# Designing a nanobody against TerB

The target is tellurite resistance protein TerB from *Stackebrandtia albiflava*.

Target sequence: MIDLPLTRALVELVLFIDQSDEEVVDPDAAANCMHSLAGGFDRLDGQQRVEIAELLRVVASEQRDASSRRRVNDLVHELGLSA

Starting nanobody, numbered sequentially: EVQLVESGGGLVQAGDSLRLSCTASGRTGRIKAVAWFRQAPGKEREFVSVILKSRGRTDYADSVRGRFSISADSAKNTVYLQMNSLKPEDTAVYYCAVSLRYNLGRKYTEDLFDHWGQGTQVTVSS

Co-folded model of the target and the binder:
Amino acid sequence: MIDLPLTRALVELVLFIDQSDEEVVDPDAAANCMHSLAGGFDRLDGQQRVEIAELLRVVASEQRDASSRRRVNDLVHELGLSA
Amino acid sequence: EVQLVESGGGLVQAGDSLRLSCTASGRTGRIKAVAWFRQAPGKEREFVSVILKSRGRTDYADSVRGRFSISADSAKNTVYLQMNSLKPEDTAVYYCAVSLRYNLGRKYTEDLFDHWGQGTQVTVSS
């Protein structure tokens, strides 16, 4: 079951990778990781997509930083979880 | 913060070449991609070309593919757009832009880019 704690953990990893300097996280490795993440979401069914989209919007509202909030909200669209 | 300065624009004739430069300064370590966009009078700003930090991958709008070439000099924090075989329809203000996040396979639209230069005019006369 996809739940809020797992969604928070996922978002923390995405934000860490995006917010890291290239000397901290190698760009080639990061890009591969992000592509694998996106590919994993292609296996979700329609109900799971609705559930994750709702959870991502909740996690976005938890972010203190406006940039992080926008990034997390954009994941809904970028991962193909919206119409 | 990241600041971007474009240079190299000018007035040229059809068939000429120009090279645009975009130099980044400030906190550049988070830059994931550098792109060129352009805006002709009365039109929306459109994607021209992008170079990614990951593997130096490049992409181009169909209208410039084969004529324009994007490259980077990491030591100078500078990205170049070599524009060959210029046409009057290439006349526009050219903007450099940077993205601070990895693209998850989306099109290169304006909202993917976090910082923008002030633009440099390129005018191609017949």

All structures and binding effects here are computed predictions, not measurements.

## G29T+K53R

Q: What's the binding verdict on G29T+K53R?

A: Unfavorable: predicted binding weakens. In the starting nanobody, G29 in CDR1 makes a backbone hydrogen bond with target E22, while K53 in CDR2 salt-bridges E22 and rests against target P27. The variant cannot be placed reliably, so the responsible change is unclear.

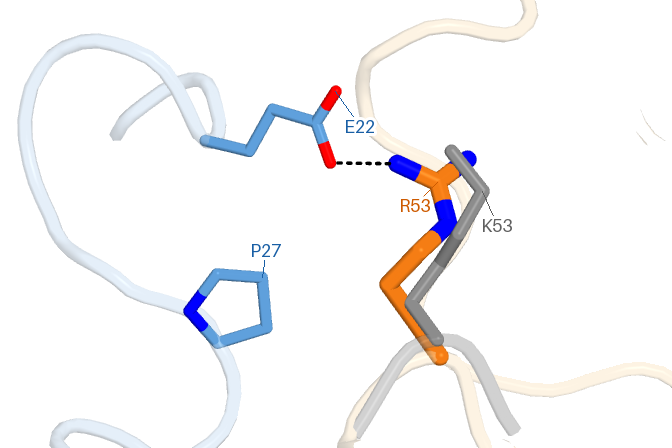
K53R beside target E22 and P27, with the old side chain gray, the new one orange and target residues blue. Dashes in these pictures mark polar contacts in a single prediction; the text counts only contacts that most of the models share.

## R101N+D111R

Q: Does R101N+D111R at least match the current lead?

A: No, its predicted binding falls far short. In CDR3, R101 salt-bridges target D74 and E78 despite lying near the target's positive R70 and R71, and D111 only grazes R70. Neutral asparagine cannot form those bridges, and no dependable pose emerges.

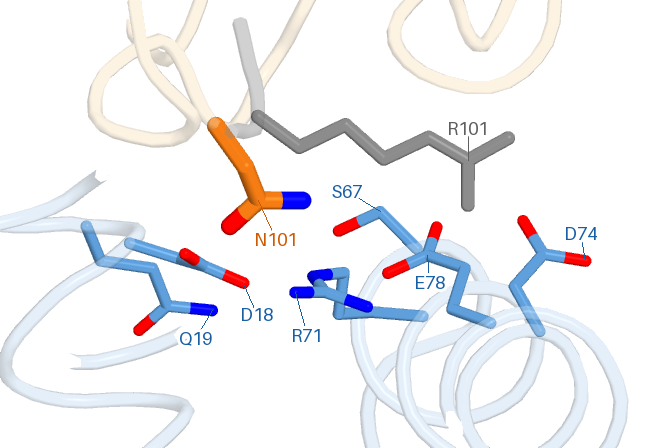
R101N near target R71, D74 and E78.

## L100N+R101N

Q: Is L100N+R101N tolerated without loss of affinity?

A: No, predicted affinity drops sharply, and the binding position is uncertain. L100 in CDR3 hardly touches target D18, so suspicion falls on the shared change, R101N.

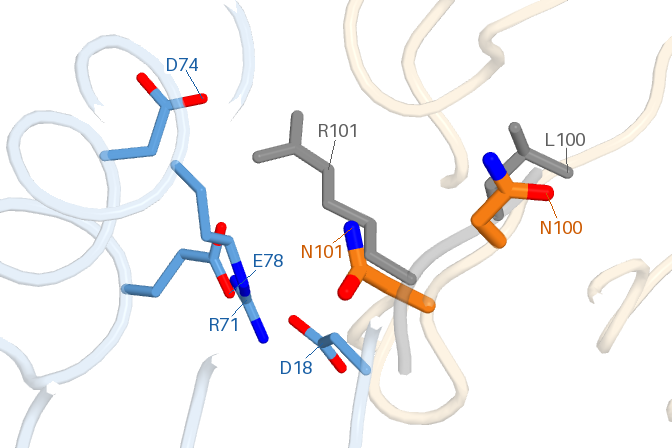
L100N+R101N overlaid on the earlier pose, near target D18, R71, D74 and E78.

## R101N

Q: How does binding fare with R101N alone?

A: Predicted binding is far weaker, with no reliable pose. This change suffices to explain both preceding results, probably because target D74 and E78 lose their positive partner.

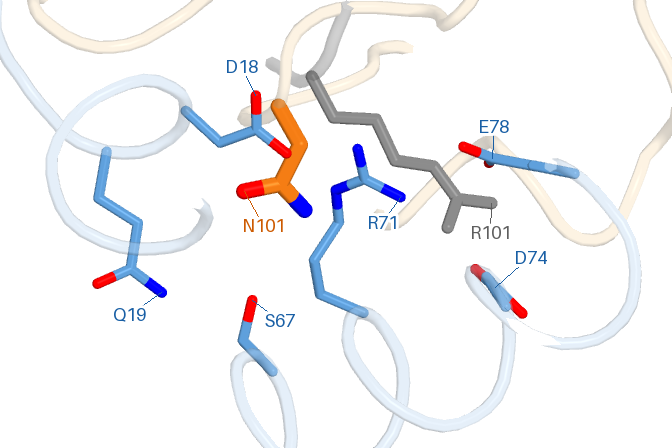
R101N among target D18, R71, D74 and E78.

## K53R+Y102V

Q: Can K53R+Y102V equal the current lead?

A: Yes, it is predicted to surpass it, and becomes the current lead. R53 keeps lysine's contacts with target E22 and P27. In CDR3, Y102 lay against target I17, A30 and M34; V102 trades I17 for A31 and retains backbone hydrogen bonds to target D18 and R71.

Binder S54 also gives up its contact with target P27 and hydrogen-bonds to D28, while binder L104 reaches target H35. Compact valine may seat the loop better on this nonpolar helical patch, though neither change is tested alone.

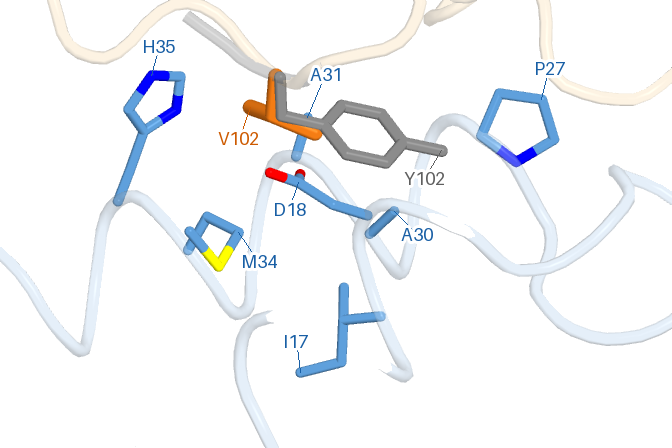
Y102V near target I17, A30, A31 and M34.

## G29R

Q: Does affinity survive G29R?

A: Not fully: modelled affinity falls. R29 keeps the backbone bond to target E22, touches D21 and E23, and salt-bridges E22 and E23, while binder K32 loses its hydrogen bond to the target's S20 backbone. The added contacts bring no benefit, perhaps because the loop needs glycine's flexibility.

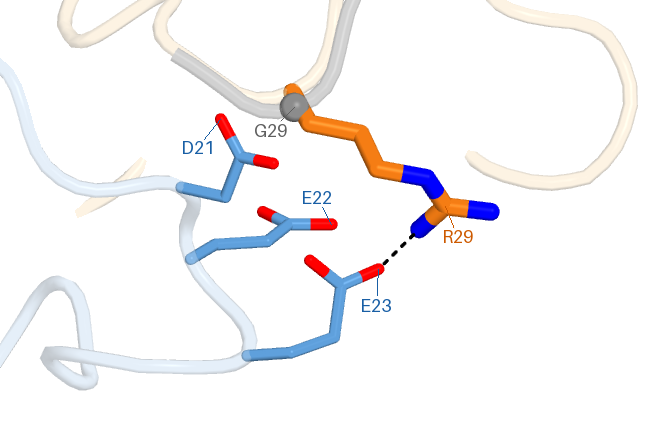
G29R beside target D21, E22 and E23.

## V102L

Q: What's the verdict on V102L?

A: Strongly unfavorable: predicted binding is much weaker. Valine nestles against target A30, A31 and M34, but with leucine no convincing complex forms. Shape may matter more than size, since the larger tyrosine was accommodated.

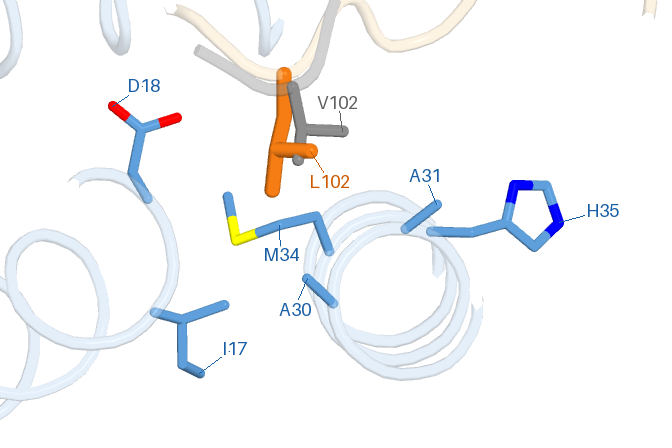
V102L near target A30, A31 and M34.

## R53Y+R106Y

Q: Is R53Y+R106Y at least as good as the current lead?

A: No, it is predicted to bind far less well. In the current lead, R53 salt-bridges target E22, and R106 in CDR3 bridges target D74 and E78. Tyrosines remove the positive charge at both acidic sites, a plausible reason why the pose becomes uncertain.

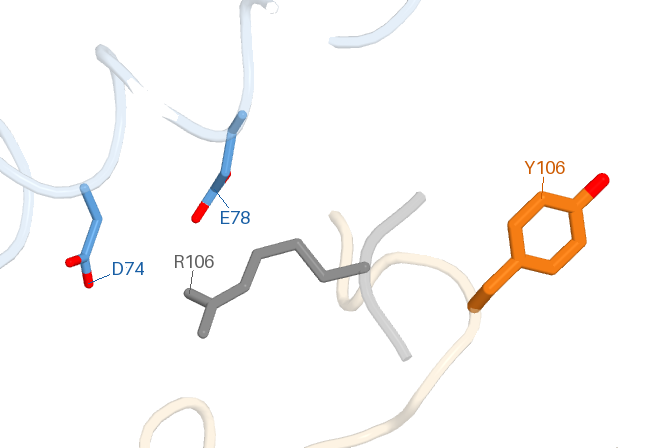
R106Y overlaid on the earlier pose, near target D74 and E78.

## R106G

Q: Is R106G tolerated?

A: No, computed affinity falls steeply, leaving no trustworthy pose. Glycine can neither pair with target D74 and E78 nor lean against E78, and may also loosen CDR3. Binder R101 alone seems insufficient at this acidic patch.

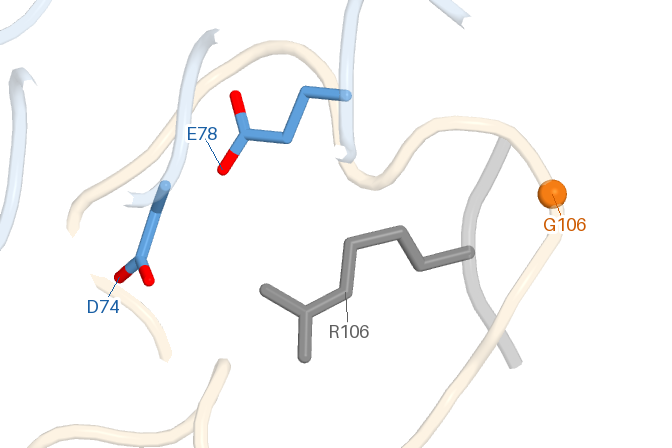
R106G near target D74 and E78.

## R101Q+R106E

Q: Which way does binding move with R101Q+R106E?

A: Predicted binding weakens greatly, and the nanobody has no clear placement. Both arginines paired with target D74 and E78. Glutamine is neutral, and glutamate would be expected to repel those acids.

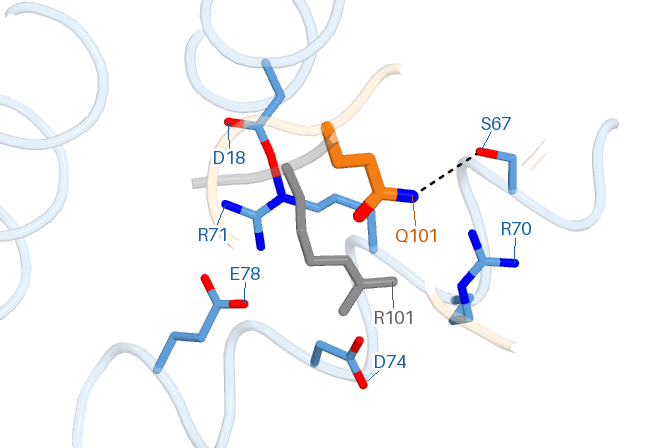
R101Q near target R71, D74 and E78.

## G29M

Q: Does G29M keep up with the current lead?

A: No, it falls short in predicted binding. M29 keeps the backbone bond to target E22 and lies against D21, E22 and E23. However, binder K32 again loses its bond to target S20, and binder R55 stops packing against target D28. With both charged and neutral replacements faring worse, side-chain bulk may be disturbing the fit.

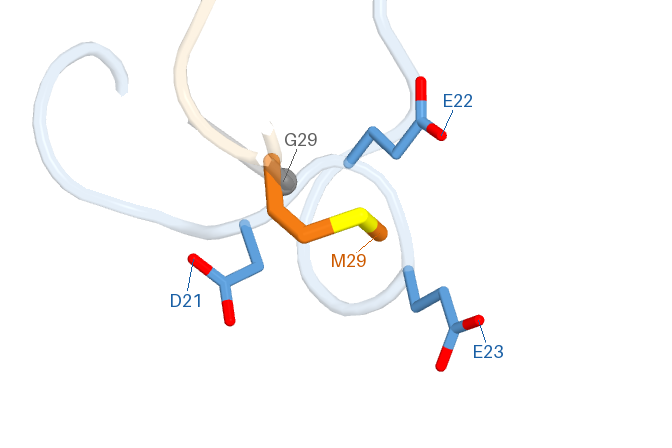
G29M beside target D21, E22 and E23.

## L100N+N103P

Q: Is affinity preserved with L100N+N103P?

A: Yes, predicted affinity even improves, making this the current lead. N100, like leucine, only brushes target D18. In CDR3, N103 had a backbone hydrogen bond to target H35, which P103 only lightly touches.

Binder R30 gains a salt bridge with target D21. Binder K32 shifts a hydrogen bond from the target's S20 backbone to that of I17 and stops packing against D18, and binder V102 loses its backbone bond to D18. Proline may stiffen CDR3 usefully, but the contacts do not show which change helps.

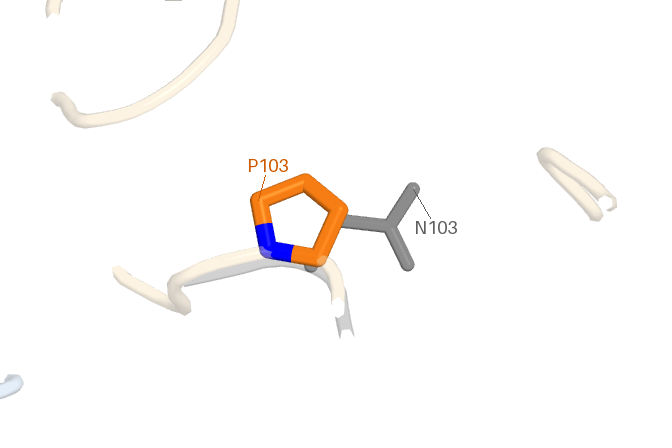
N103P, with no target residue close enough to draw.

## S54V+L104Q

Q: What's the binding verdict on S54V+L104Q?

A: Very unfavorable: predicted binding drops far, with no credible pose. Valine lacks the hydroxyl with which S54 in CDR2 can bond to target D28. Glutamine puts a polar group where L104 in CDR3 rested on target M34 and H35. Either could be costly.

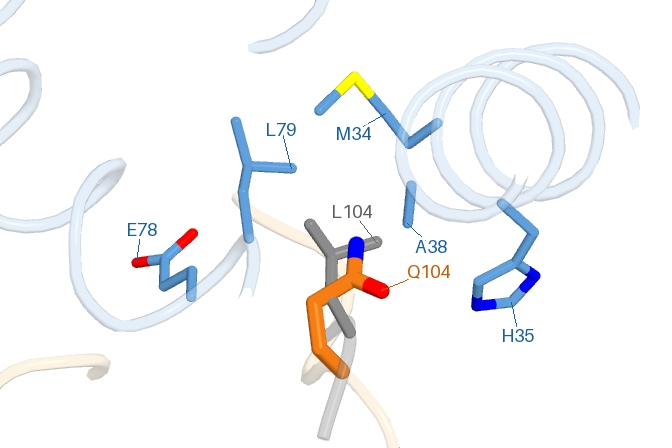
L104Q overlaid on the earlier pose, near target M34, H35 and A38.

## S54Y+L104V

Q: Does S54Y+L104V clear the bar set by the current lead?

A: No, its modelled binding is far weaker. Y54 spreads over target P27, D28, A31 and H35 but loses serine's hydrogen bond to D28. V104 touches target M34, H35, A38 and E78. The lost bond may outweigh the broader contact, although the two changes cannot be separated.

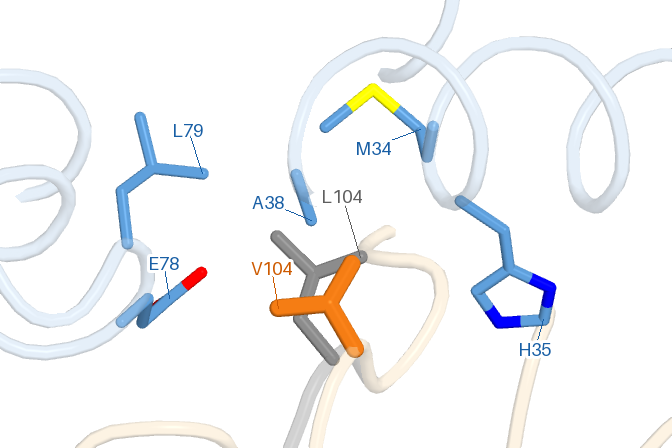
L104V near target M34, H35, A38 and E78.

## G29I+R101Y

Q: Can the nanobody take G29I+R101Y without losing affinity?

A: No, predicted affinity plunges and the pose is unresolved. Isoleucine adds bulk beside target E22, and tyrosine cannot replace R101's salt bridges to target D74 and E78. Both echo earlier setbacks.

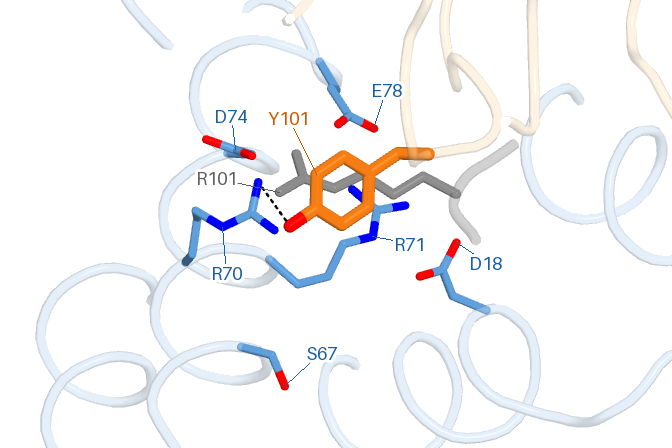
R101Y near target R71, D74 and E78.

## R101E+D111S

Q: How does R101E+D111S affect binding?

A: Predicted binding is much weaker, without a dependable pose. D111 has a backbone hydrogen bond to target R70 but sits near the like-charged target D74. Serine would ease that repulsion, while E101 would introduce another, facing target D74 and E78. That reversal is the likelier cause.

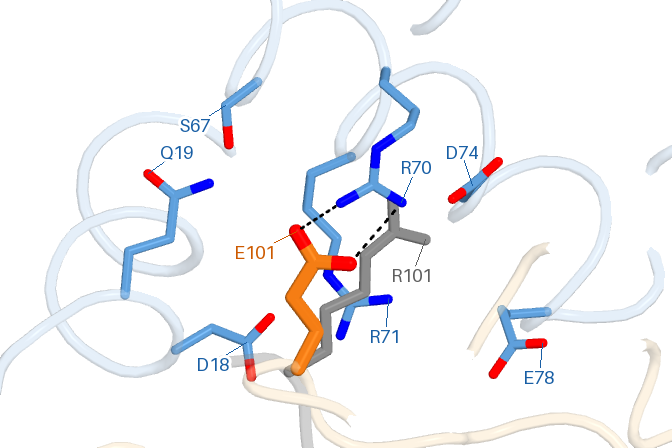
R101E near target R70, R71, D74 and E78.

## D111E

Q: Does D111E measure up to the current lead?

A: Yes, it roughly matches it in predicted binding, though it is not carried forward. E111 keeps the backbone bond to target R70. Its charge no longer sits close to target D74, but it gains no new partner.

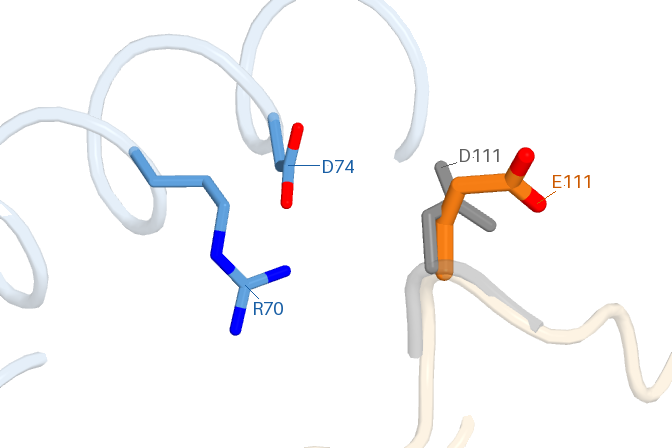
D111E near target R70 and D74.

## D111R

Q: Is D111R tolerated without loss of affinity?

A: Yes, and predicted affinity rises, so this becomes the current lead. R111 keeps the backbone bond to target R70 and turns repulsion from target D74 into a salt bridge. Since glutamate made little difference, the new attraction probably explains the gain. The earlier pairing with R101N may have masked this benefit.

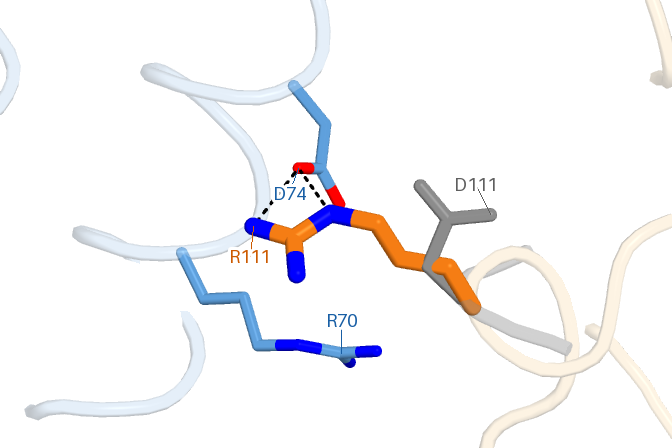
D111R near target R70 and D74.

## R55G+R101N

Q: What's the verdict on R55G+R101N?

A: Unfavorable: predicted binding weakens. G55 in CDR2 keeps the backbone bond to target D28 but loses arginine's packing there. N101 touches target D18 and R71 without bridging D74 or E78. Elsewhere, binder V102 regains backbone bonds to target D18 and R71, while binder R30 and L104 lose packing on target Q19 and A38, respectively. The drop is milder than in earlier R101N designs, possibly because binder R111 now supplies positive charge near D74.

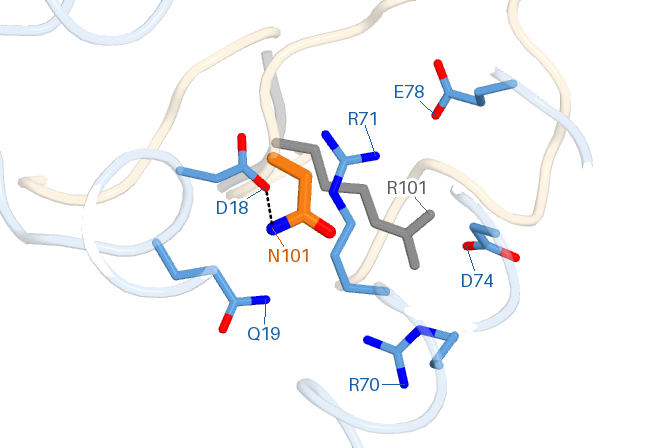
R101N near target D18, R71, D74 and E78.

## What TerB wants from a binder

The best design carries K53R+L100N+Y102V+N103P+D111R. It is predicted to bind far better than the starting nanobody, with moderate confidence in its interface.

Final sequence: EVQLVESGGGLVQAGDSLRLSCTASGRTGRIKAVAWFRQAPGKEREFVSVILRSRGRTDYADSVRGRFSISADSAKNTVYLQMNSLKPEDTAVYYCAVSNRVPLGRKYTERLFDHWGQGTQVTVSS

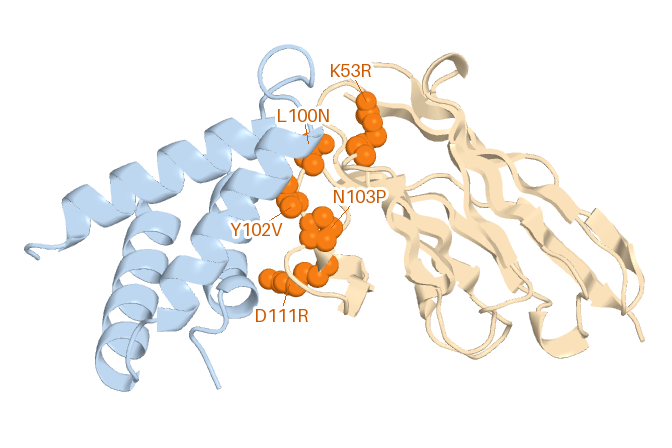
The final complex, with the target pale blue, the binder pale orange and side chains that differ from the start as orange spheres.

Above all, the predictions favor positive side chains facing target D74 and E78, supplied by binder R101 and, at D74, R111. Binder R106 also looks worth keeping: every replacement fared badly, although it is not among the final contacts.

Along the target helix bearing A30, A31, M34, H35 and A38, they favor closely fitting nonpolar side chains, namely binder V102 and L104, with P103 between them. On the CDR2 side, binder R53 pairs with target E22, and S54 and R55 hydrogen-bond to target D28. In CDR1, binder G29 meets the E22 backbone, while R30 and K32 hold the target's I17 to D21 stretch.

The predictions argue against removing the charge at binder 101 or 106, adding a side chain at 29, placing leucine at 102, or replacing S54 and L104 together. At positions 29 and 54, designs with more contacts still came out worse, so charge and fit appear to be better guides.